# A nanobody at the surface of archease

## The starting design

The starting design is a nanobody (VHH) that sits across helices, strands and loops of its target, the protein archease from a Chloroflexota bacterium. It makes contact through all three complementarity-determining regions (CDRs) and part of its framework. Every structure and binding effect described here comes from computation rather than measurement.

Target sequence: MNAEFEIMEHTADVGIIAYGDNLSELFANAAKGLFSLIAELDNIEEGMFRDMEVTAPDRESLLVTWLNELIYLFDTENIIFRKFDIVQLDEKHLKARSYGRKVNATKHEIKTGVKAATYHMLEIKKTNGYQARVVFDI

Starting binder sequence: EVQLVESGGGVVQPGGSLRLSCAASGFTLSSYNMYWYRQAAGIERELIATILRSGNTVYVDSVKGRFTISRDNSENTMYLQMNSLRAEDTGLYYCARYGPIGSDEEYWGQGTLVTVSS

This is the structural model for those sequences.
Amino acid sequence: MNAEFEIMEHTADVGIIAYGDNLSELFANAAKGLFSLIAELDNIEEGMFRDMEVTAPDRESLLVTWLNELIYLFDTENIIFRKFDIVQLDEKHLKARSYGRKVNATKHEIKTGVKAATYHMLEIKKTNGYQARVVFDI
Amino acid sequence: EVQLVESGGGVVQPGGSLRLSCAASGFTLSSYNMYWYRQAAGIERELIATILRSGNTVYVDSVKGRFTISRDNSENTMYLQMNSLRAEDTGLYYCARYGPIGSDEEYWGQGTLVTVSS
């Protein structure tokens, strides 16, 4: 099984490198990487979900916009997401169901406060599979 | 109907400042991610800044630290404050919003011209 993502820390930059055999897997794994920065995921149940629809001007902006929508939901609804079903994905549109649980301070370890996914060094490339680099503001 | 109208462009010296406005009608601006683009003559339109519906802002490296995107929800207007302007910032500036899932719709203003010259 290939790695889903790697955490990237360099000087003041924190980010991820996500991997996928296709773009849907890439987007799902990028979201999982984001939440692994936010919280410890091992003990989070998937007892609730949110359906999400996102639009953006291109594939790279779509990834950033989607990750920022997830950050928005974490910030406003206090949900740690850990599983992501990408229902529809094209160059400008994404529809997904994201699964997780409301934060429980006695059970969940919150790690890094992530402020936003950024355009800094943003890259999606295809070699044998897909790979994306996303840098976050913390 | 969705409409976007940019204004505030003009001629300014290098190192100067300018504030652009994007007035929105037909939708609530704060409910959408909003985008600023620019287009220099003979070059493809480039994304430069985004304000997310959360209020968080995202910038490309070439403008980060010099440009600030903001919005006034009571006026349904987005702004781009441009400081430390350079000759390479010259171009036509557009605001944009995109349509919902399943749609190829794009909403653009007419653009406002910024000229940085001595």

Residues are numbered sequentially along each chain, not by an antibody scheme. Binder Tyr35, Tyr37 and Tyr98 gather around Pro57 in a target loop, while binder Leu47, Thr50, Val58 and Val60 meet target Tyr119 in another. CDR2 also lies against the target helix bearing Asn68, Glu69 and Tyr72, and CDR3 runs beside target Thr55, Lys92 and His93.

Each candidate makes a substitution in the incumbent, the best binder so far, and is compared with it.

## The Pro57 loop and the Tyr72 helix

Candidate 1. Binder Tyr35, in CDR1, rests against target Pro57. What does Y35W do?

Prediction: The substitution is predicted to strengthen binding, and this candidate becomes the incumbent. Trp35 keeps the contact with target Pro57 and also reaches Ala56 and Ser61. Proline packs well against aromatic faces, and the larger indole probably covers more of the surface around it.

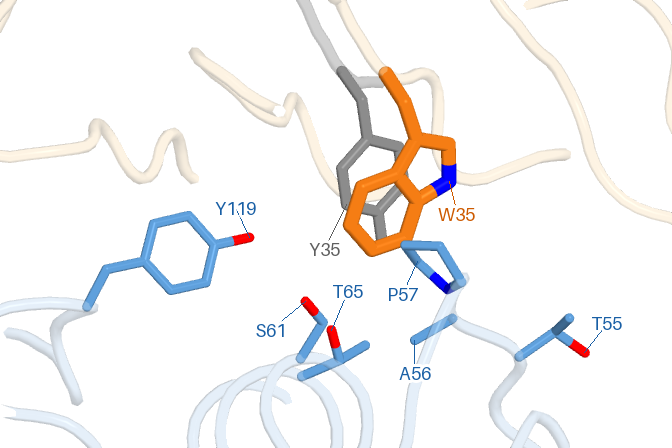
Y35W is shown with the old side chain in gray, the new one in orange and target residues, including Ala56, Pro57 and Ser61, in blue. Only one of the repeated predictions is pictured each time, with dashes for its possible hydrogen bonds; the discussion ignores those that don't recur across predictions.

Candidate 2. Binder Tyr98, in CDR3, lies against target Thr55 and Pro57. How does Y98W compare?

Prediction: The change is predicted to be neutral, so the incumbent keeps Tyr98. Trp98 adds target Ala56 to the existing contacts, but tyrosine may already supply most of the useful packing here.

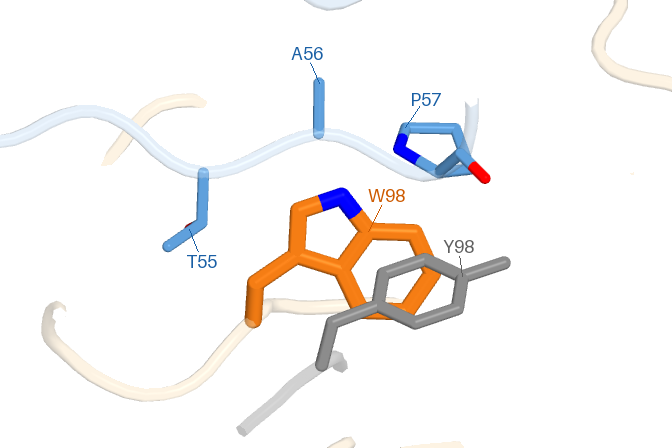
Y98W is shown beside target Thr55, Ala56 and Pro57.

Candidate 3. Binder Trp35 covers target Ala56, Pro57 and Ser61. What follows from W35L?

Prediction: Predicted binding is weaker, and Trp35 stays. Leu35 only grazes target Pro57. Leucine is hydrophobic too, but it seems to lack the reach and broad face needed to cover this patch.

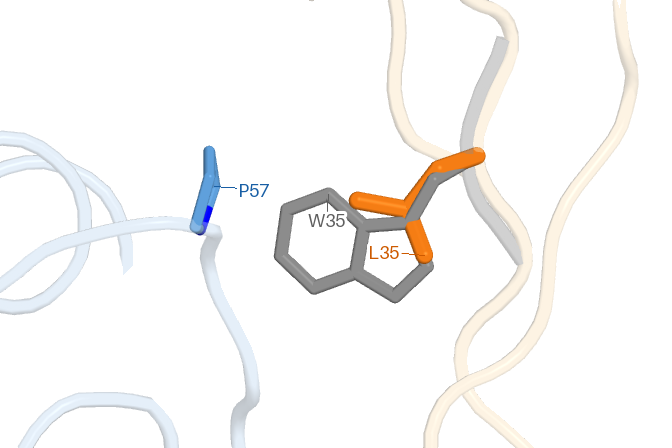
W35L is shown near target Pro57, with the old binder laid onto the new pose.

Candidate 4. In the incumbent, Asn56 of CDR2 has no lasting contact with the target. How does N56R fare?

Prediction: This substitution is predicted to be advantageous and is carried forward. Arg56 forms a salt bridge with target Asp75 and a hydrogen bond to the backbone of target Lys115. Its length and positively charged tip probably let it engage an acidic group that asparagine cannot reach.

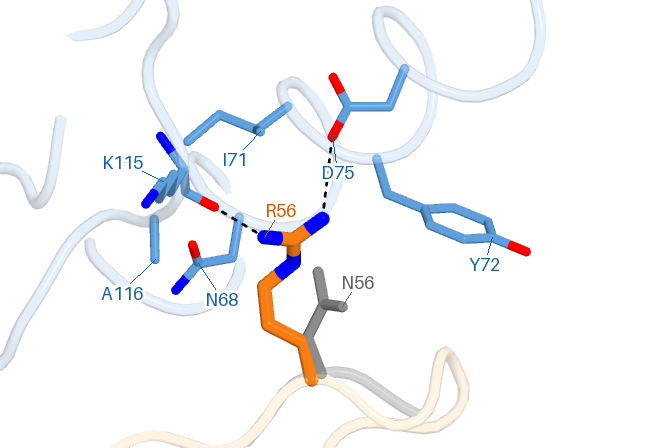
N56R appears with target residues including Tyr72, Asp75 and Lys115.

Candidate 5. Binder Tyr98 contacts target Pro57. What happens when Y98F removes its hydroxyl?

Prediction: The substitution is predicted to be tolerated, with no clear gain, and the incumbent is unchanged. Phe98 still sits against target Pro57, which suggests that the ring matters more than the hydroxyl.

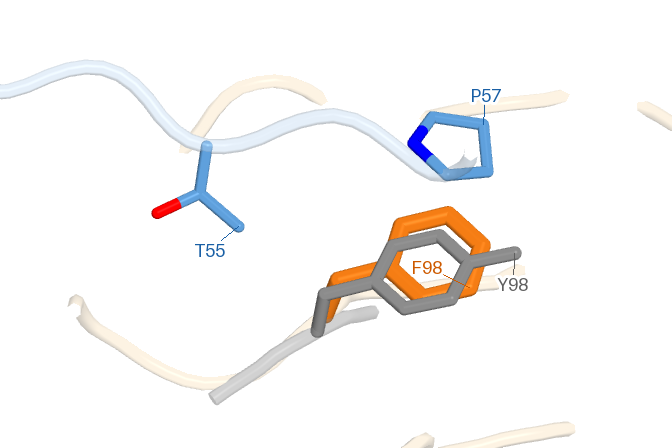
Y98F is drawn next to target Thr55 and Pro57.

Candidate 6. W35S puts a small polar side chain where binder Trp35 meets target Ala56, Pro57 and Ser61. What is the effect?

Prediction: It is predicted to weaken binding greatly and is dropped. Ser35 makes no stable contact with the target, and the binder shifts position. Binder Leu52 leaves target Thr65, and the salt bridges from binder Arg56 to target Asp75 and from binder Lys64 to target Asp137 are lost. Binder Arg53, Arg56 and Tyr98 gain packing against target Tyr72, Lys115 and Thr55, respectively, without making up the loss. The tryptophan may therefore help to seat the whole nanobody.

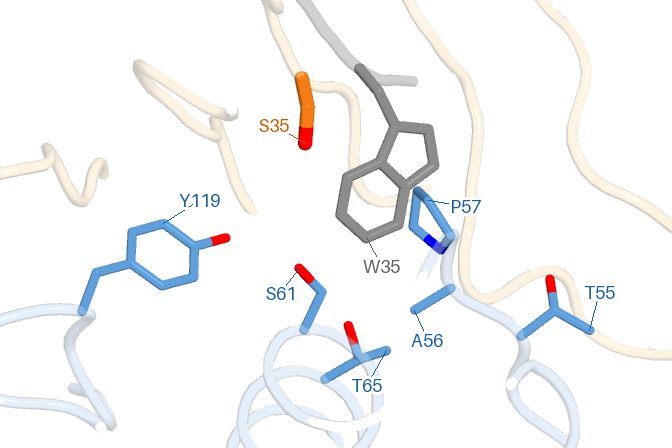
W35S is shown with target residues including Ala56, Pro57 and Ser61.

## CDR3 beside Thr55 and His93

Candidate 7. Gly99, in the incumbent's CDR3, only brushes target Thr55 and His93. What does G99H do?

Prediction: The candidate scores far below the incumbent, which stands. The His99 backbone hydrogen-bonds to target Thr55, binder Asn33 gains a hydrogen bond to target Glu69, and binder Arg53 and Arg56 settle against target Tyr72 and Lys115. However, binder Trp35, Leu52 and Lys64 lose their respective contacts with target Ser61, Thr65 and Asp137. Making room for the ring appears to disturb the wider interface.

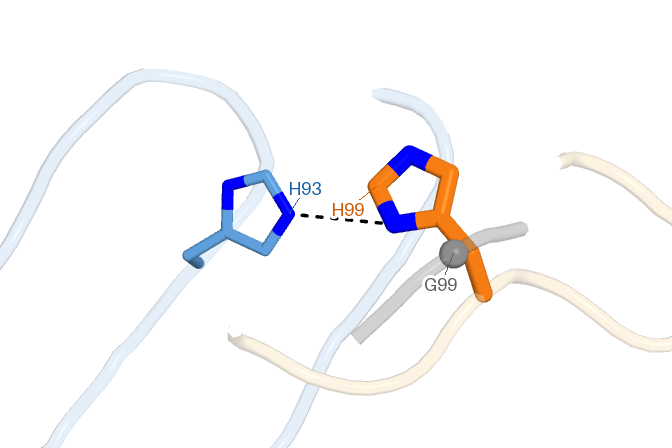
G99H is drawn with target His93.

Candidate 8. G99L places an aliphatic side chain at the same light contact with target Thr55 and His93. How does it fare?

Prediction: It is predicted to be highly damaging and is not kept. Leu99 makes only glancing contact with target Thr55. Binder Lys64 loses its salt bridge to target Asp137, and binder Ser103 its backbone hydrogen bond to target His93, so the added bulk may displace CDR3.

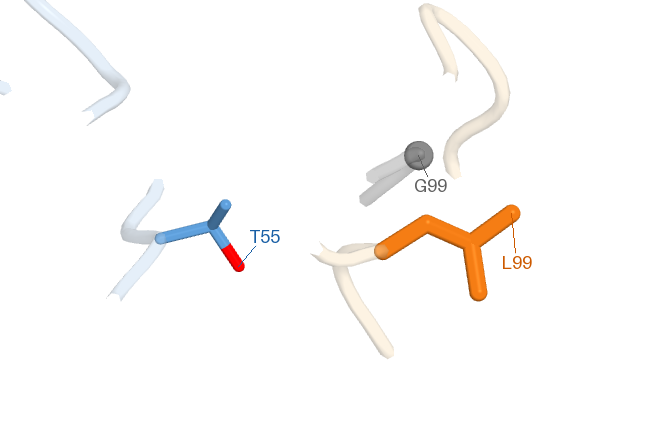
G99L is shown beside target Thr55.

Candidate 9. What if G99D gives the binder a short, acidic side chain where glycine skims target Thr55 and His93?

Prediction: Predicted binding is weaker, so Gly99 remains. Asp99 makes a backbone hydrogen bond to target Thr55, but binder Leu52 parts from target Thr65 and binder Lys64 from target Asp137. Even a modest side chain seems to carry a cost elsewhere.

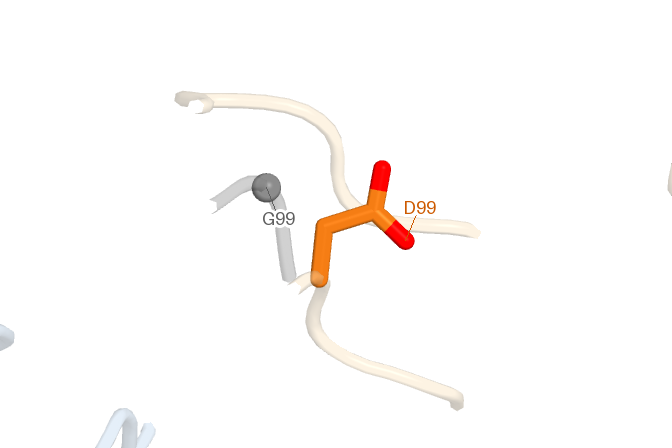
G99D is shown with no target residue close enough to be drawn.

Candidate 10. Binder Gly99 has just a faint contact with target Thr55 and His93. What comes of G99Y?

Prediction: This change is predicted to be strongly deleterious, and the incumbent is retained. Tyr99 hardly reaches target Thr55, while binder Ile101 loses its packing against target His93 and Lys95. Since chemically varied replacements all score below glycine, the loop probably depends on its small size or backbone freedom.

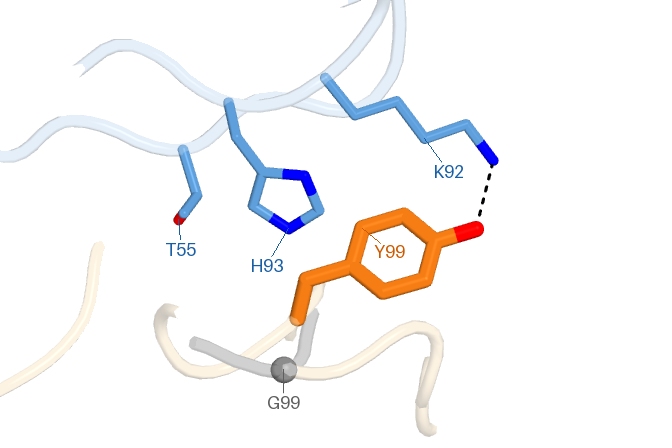
G99Y appears alongside target Thr55, Lys92 and His93.

## The surface spanning Tyr119, Pro57 and His93

Candidate 11. Binder Val58, in CDR2, sits against target Thr118 and Tyr119. What does the extra carbon of V58I do?

Prediction: Predicted binding is stronger, and Ile58 joins Trp35 and Arg56 in the incumbent. It retains target Tyr119 and exchanges Thr118 for Val64, on the target helix. The longer branch likely gives a better hydrophobic fit between helix and loop.

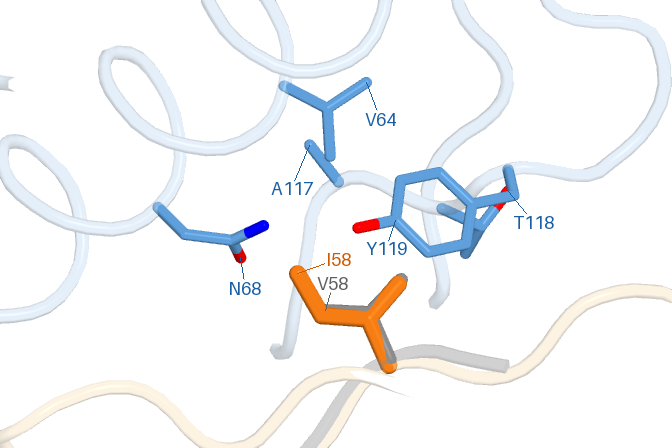
V58I is shown among target residues including Val64, Thr118 and Tyr119.

Candidate 12. Binder Pro100, in CDR3, lightly touches target Thr55 and His93. How does P100D compare?

Prediction: It scores about level with the incumbent, which keeps Pro100. Asp100 has similarly marginal contact with the same residues, suggesting that neither side chain contributes much to the interface.

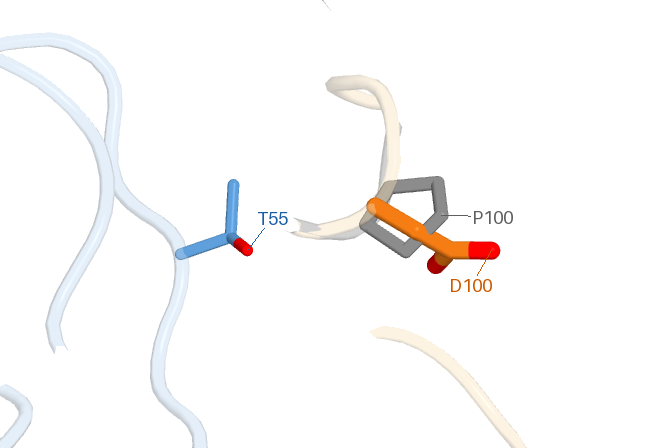
P100D is drawn near target Thr55.

Candidate 13. Binder Trp35 still spans target Ala56, Pro57 and Ser61. With binder Arg56 and Ile58 now present, what does the reversion W35Y do?

Prediction: The reversion is predicted to weaken binding sharply, so Trp35 is kept. Tyr35 touches target Pro57 and hydrogen-bonds to the Thr55 backbone, but gives up Ala56 and Ser61. The polar bond apparently cannot replace the indole's broader packing.

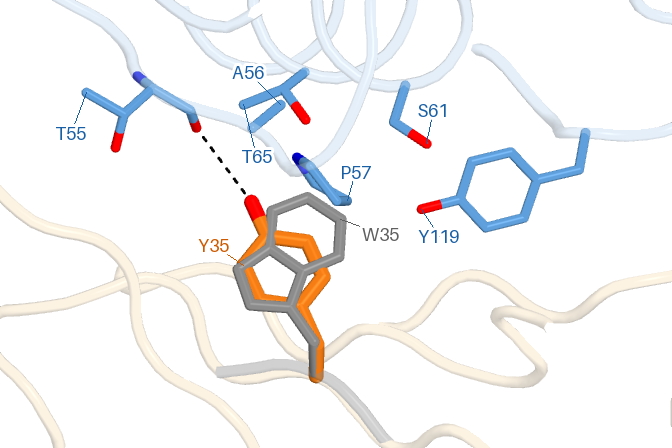
W35Y appears with target residues including Thr55, Ala56, Pro57 and Ser61.

Candidate 14. Binder Ser103, in CDR3, makes a backbone hydrogen bond to target His93. What is the effect of S103Q?

Prediction: The candidate scores below the incumbent and is set aside. Gln103 makes the same backbone bond, so the contacts leave the difference unexplained.

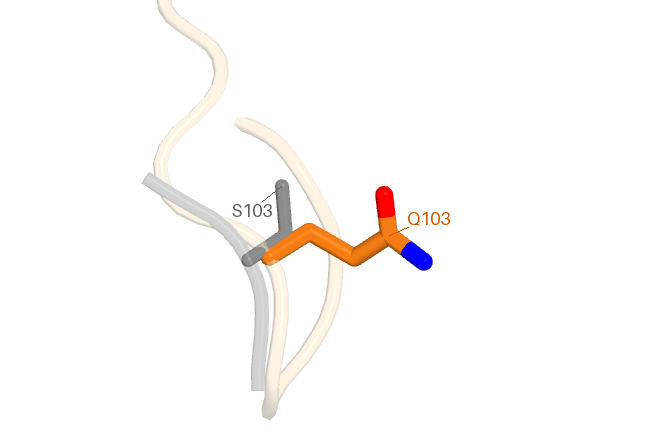
S103Q is shown without target residues, as none lies near enough to draw.

Candidate 15. Binder Thr50, in CDR2, hydrogen-bonds to target Tyr119. What follows from T50R?

Prediction: The substitution is predicted to be severely damaging, and Thr50 stays. The candidate cannot be placed reliably on the target, so its contacts are unknown. One tentative explanation is that a long, charged side chain does not fit where the compact threonine sits.

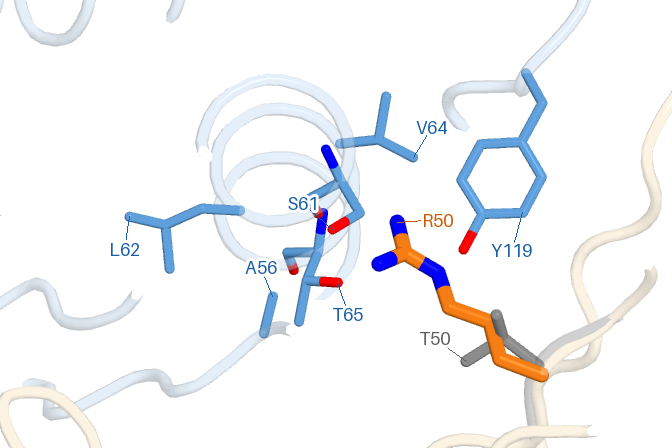
T50R is laid onto the earlier design's pose, near target residues including Ser61, Val64 and Tyr119.

Candidate 16. Binder Tyr98 rests on target Pro57. How does the aliphatic replacement Y98L fare?

Prediction: Predicted binding is much weaker, and Tyr98 is retained. Leu98 contacts target Thr55, Ala56 and Pro57. Binder Tyr37 gains a hydrogen bond to target Asp58, and binder Arg53 and Arg56 gain packing with target Tyr72 and Lys115. Yet binder Trp35 loses target Ser61, binder Ile58 loses target Val64, and the salt bridge from binder Arg56 to target Asp75 breaks. Because phenylalanine and tryptophan are both tolerated, an aromatic ring here probably supports the fit of those other contacts.

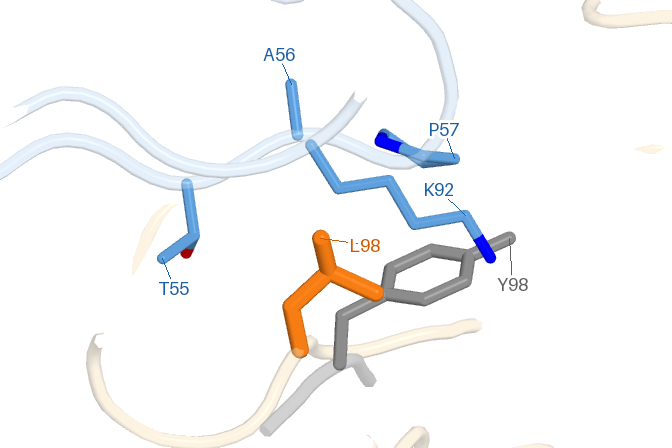
Y98L is shown with target Thr55, Ala56, Pro57 and Lys92.

## The whole interface

The best design overall is candidate 11, which carries Y35W/N56R/V58I. Its predicted binding is far stronger than that of the starting design, and its interface is modelled with confidence.

Final binder sequence: EVQLVESGGGVVQPGGSLRLSCAASGFTLSSYNMWWYRQAAGIERELIATILRSGRTIYVDSVKGRFTISRDNSENTMYLQMNSLRAEDTGLYYCARYGPIGSDEEYWGQGTLVTVSS

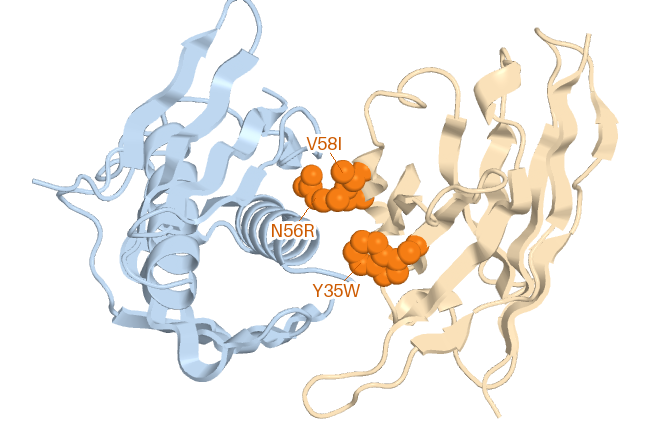
The final complex is shown with the target in pale blue, the binder in pale orange and the side chains changed by Y35W/N56R/V58I as orange spheres.

Around target Pro57, the predictions favor aromatic side chains: tryptophan at binder position 35, and tyrosine, phenylalanine or tryptophan at 98. In CDR2 they favor a long, positive arginine at 56, reaching target Asp75 and the Lys115 backbone, and a hydrophobic isoleucine at 58, between target Val64 and Tyr119. They also favor keeping the compact hydrogen-bonding Thr50 of the binder, along with Gly99 and Ser103 in CDR3, where position 100 accepts proline or aspartate.

Other modelled contacts remain untested by substitution. These include binder Tyr37 with target Pro57, binder Leu47 and Val60 with target Tyr119, binder Asp61 with target His120, and the salt bridges from binder Lys64 and Glu106 to target Asp137 and Lys92.

In the binder, the predictions disfavor smaller residues at 35, leucine at 98, arginine at 50, glutamine at 103 and every side chain tried at 99. They favor added contact that leaves the rest of the interface seated, since a local gain can come with larger losses elsewhere.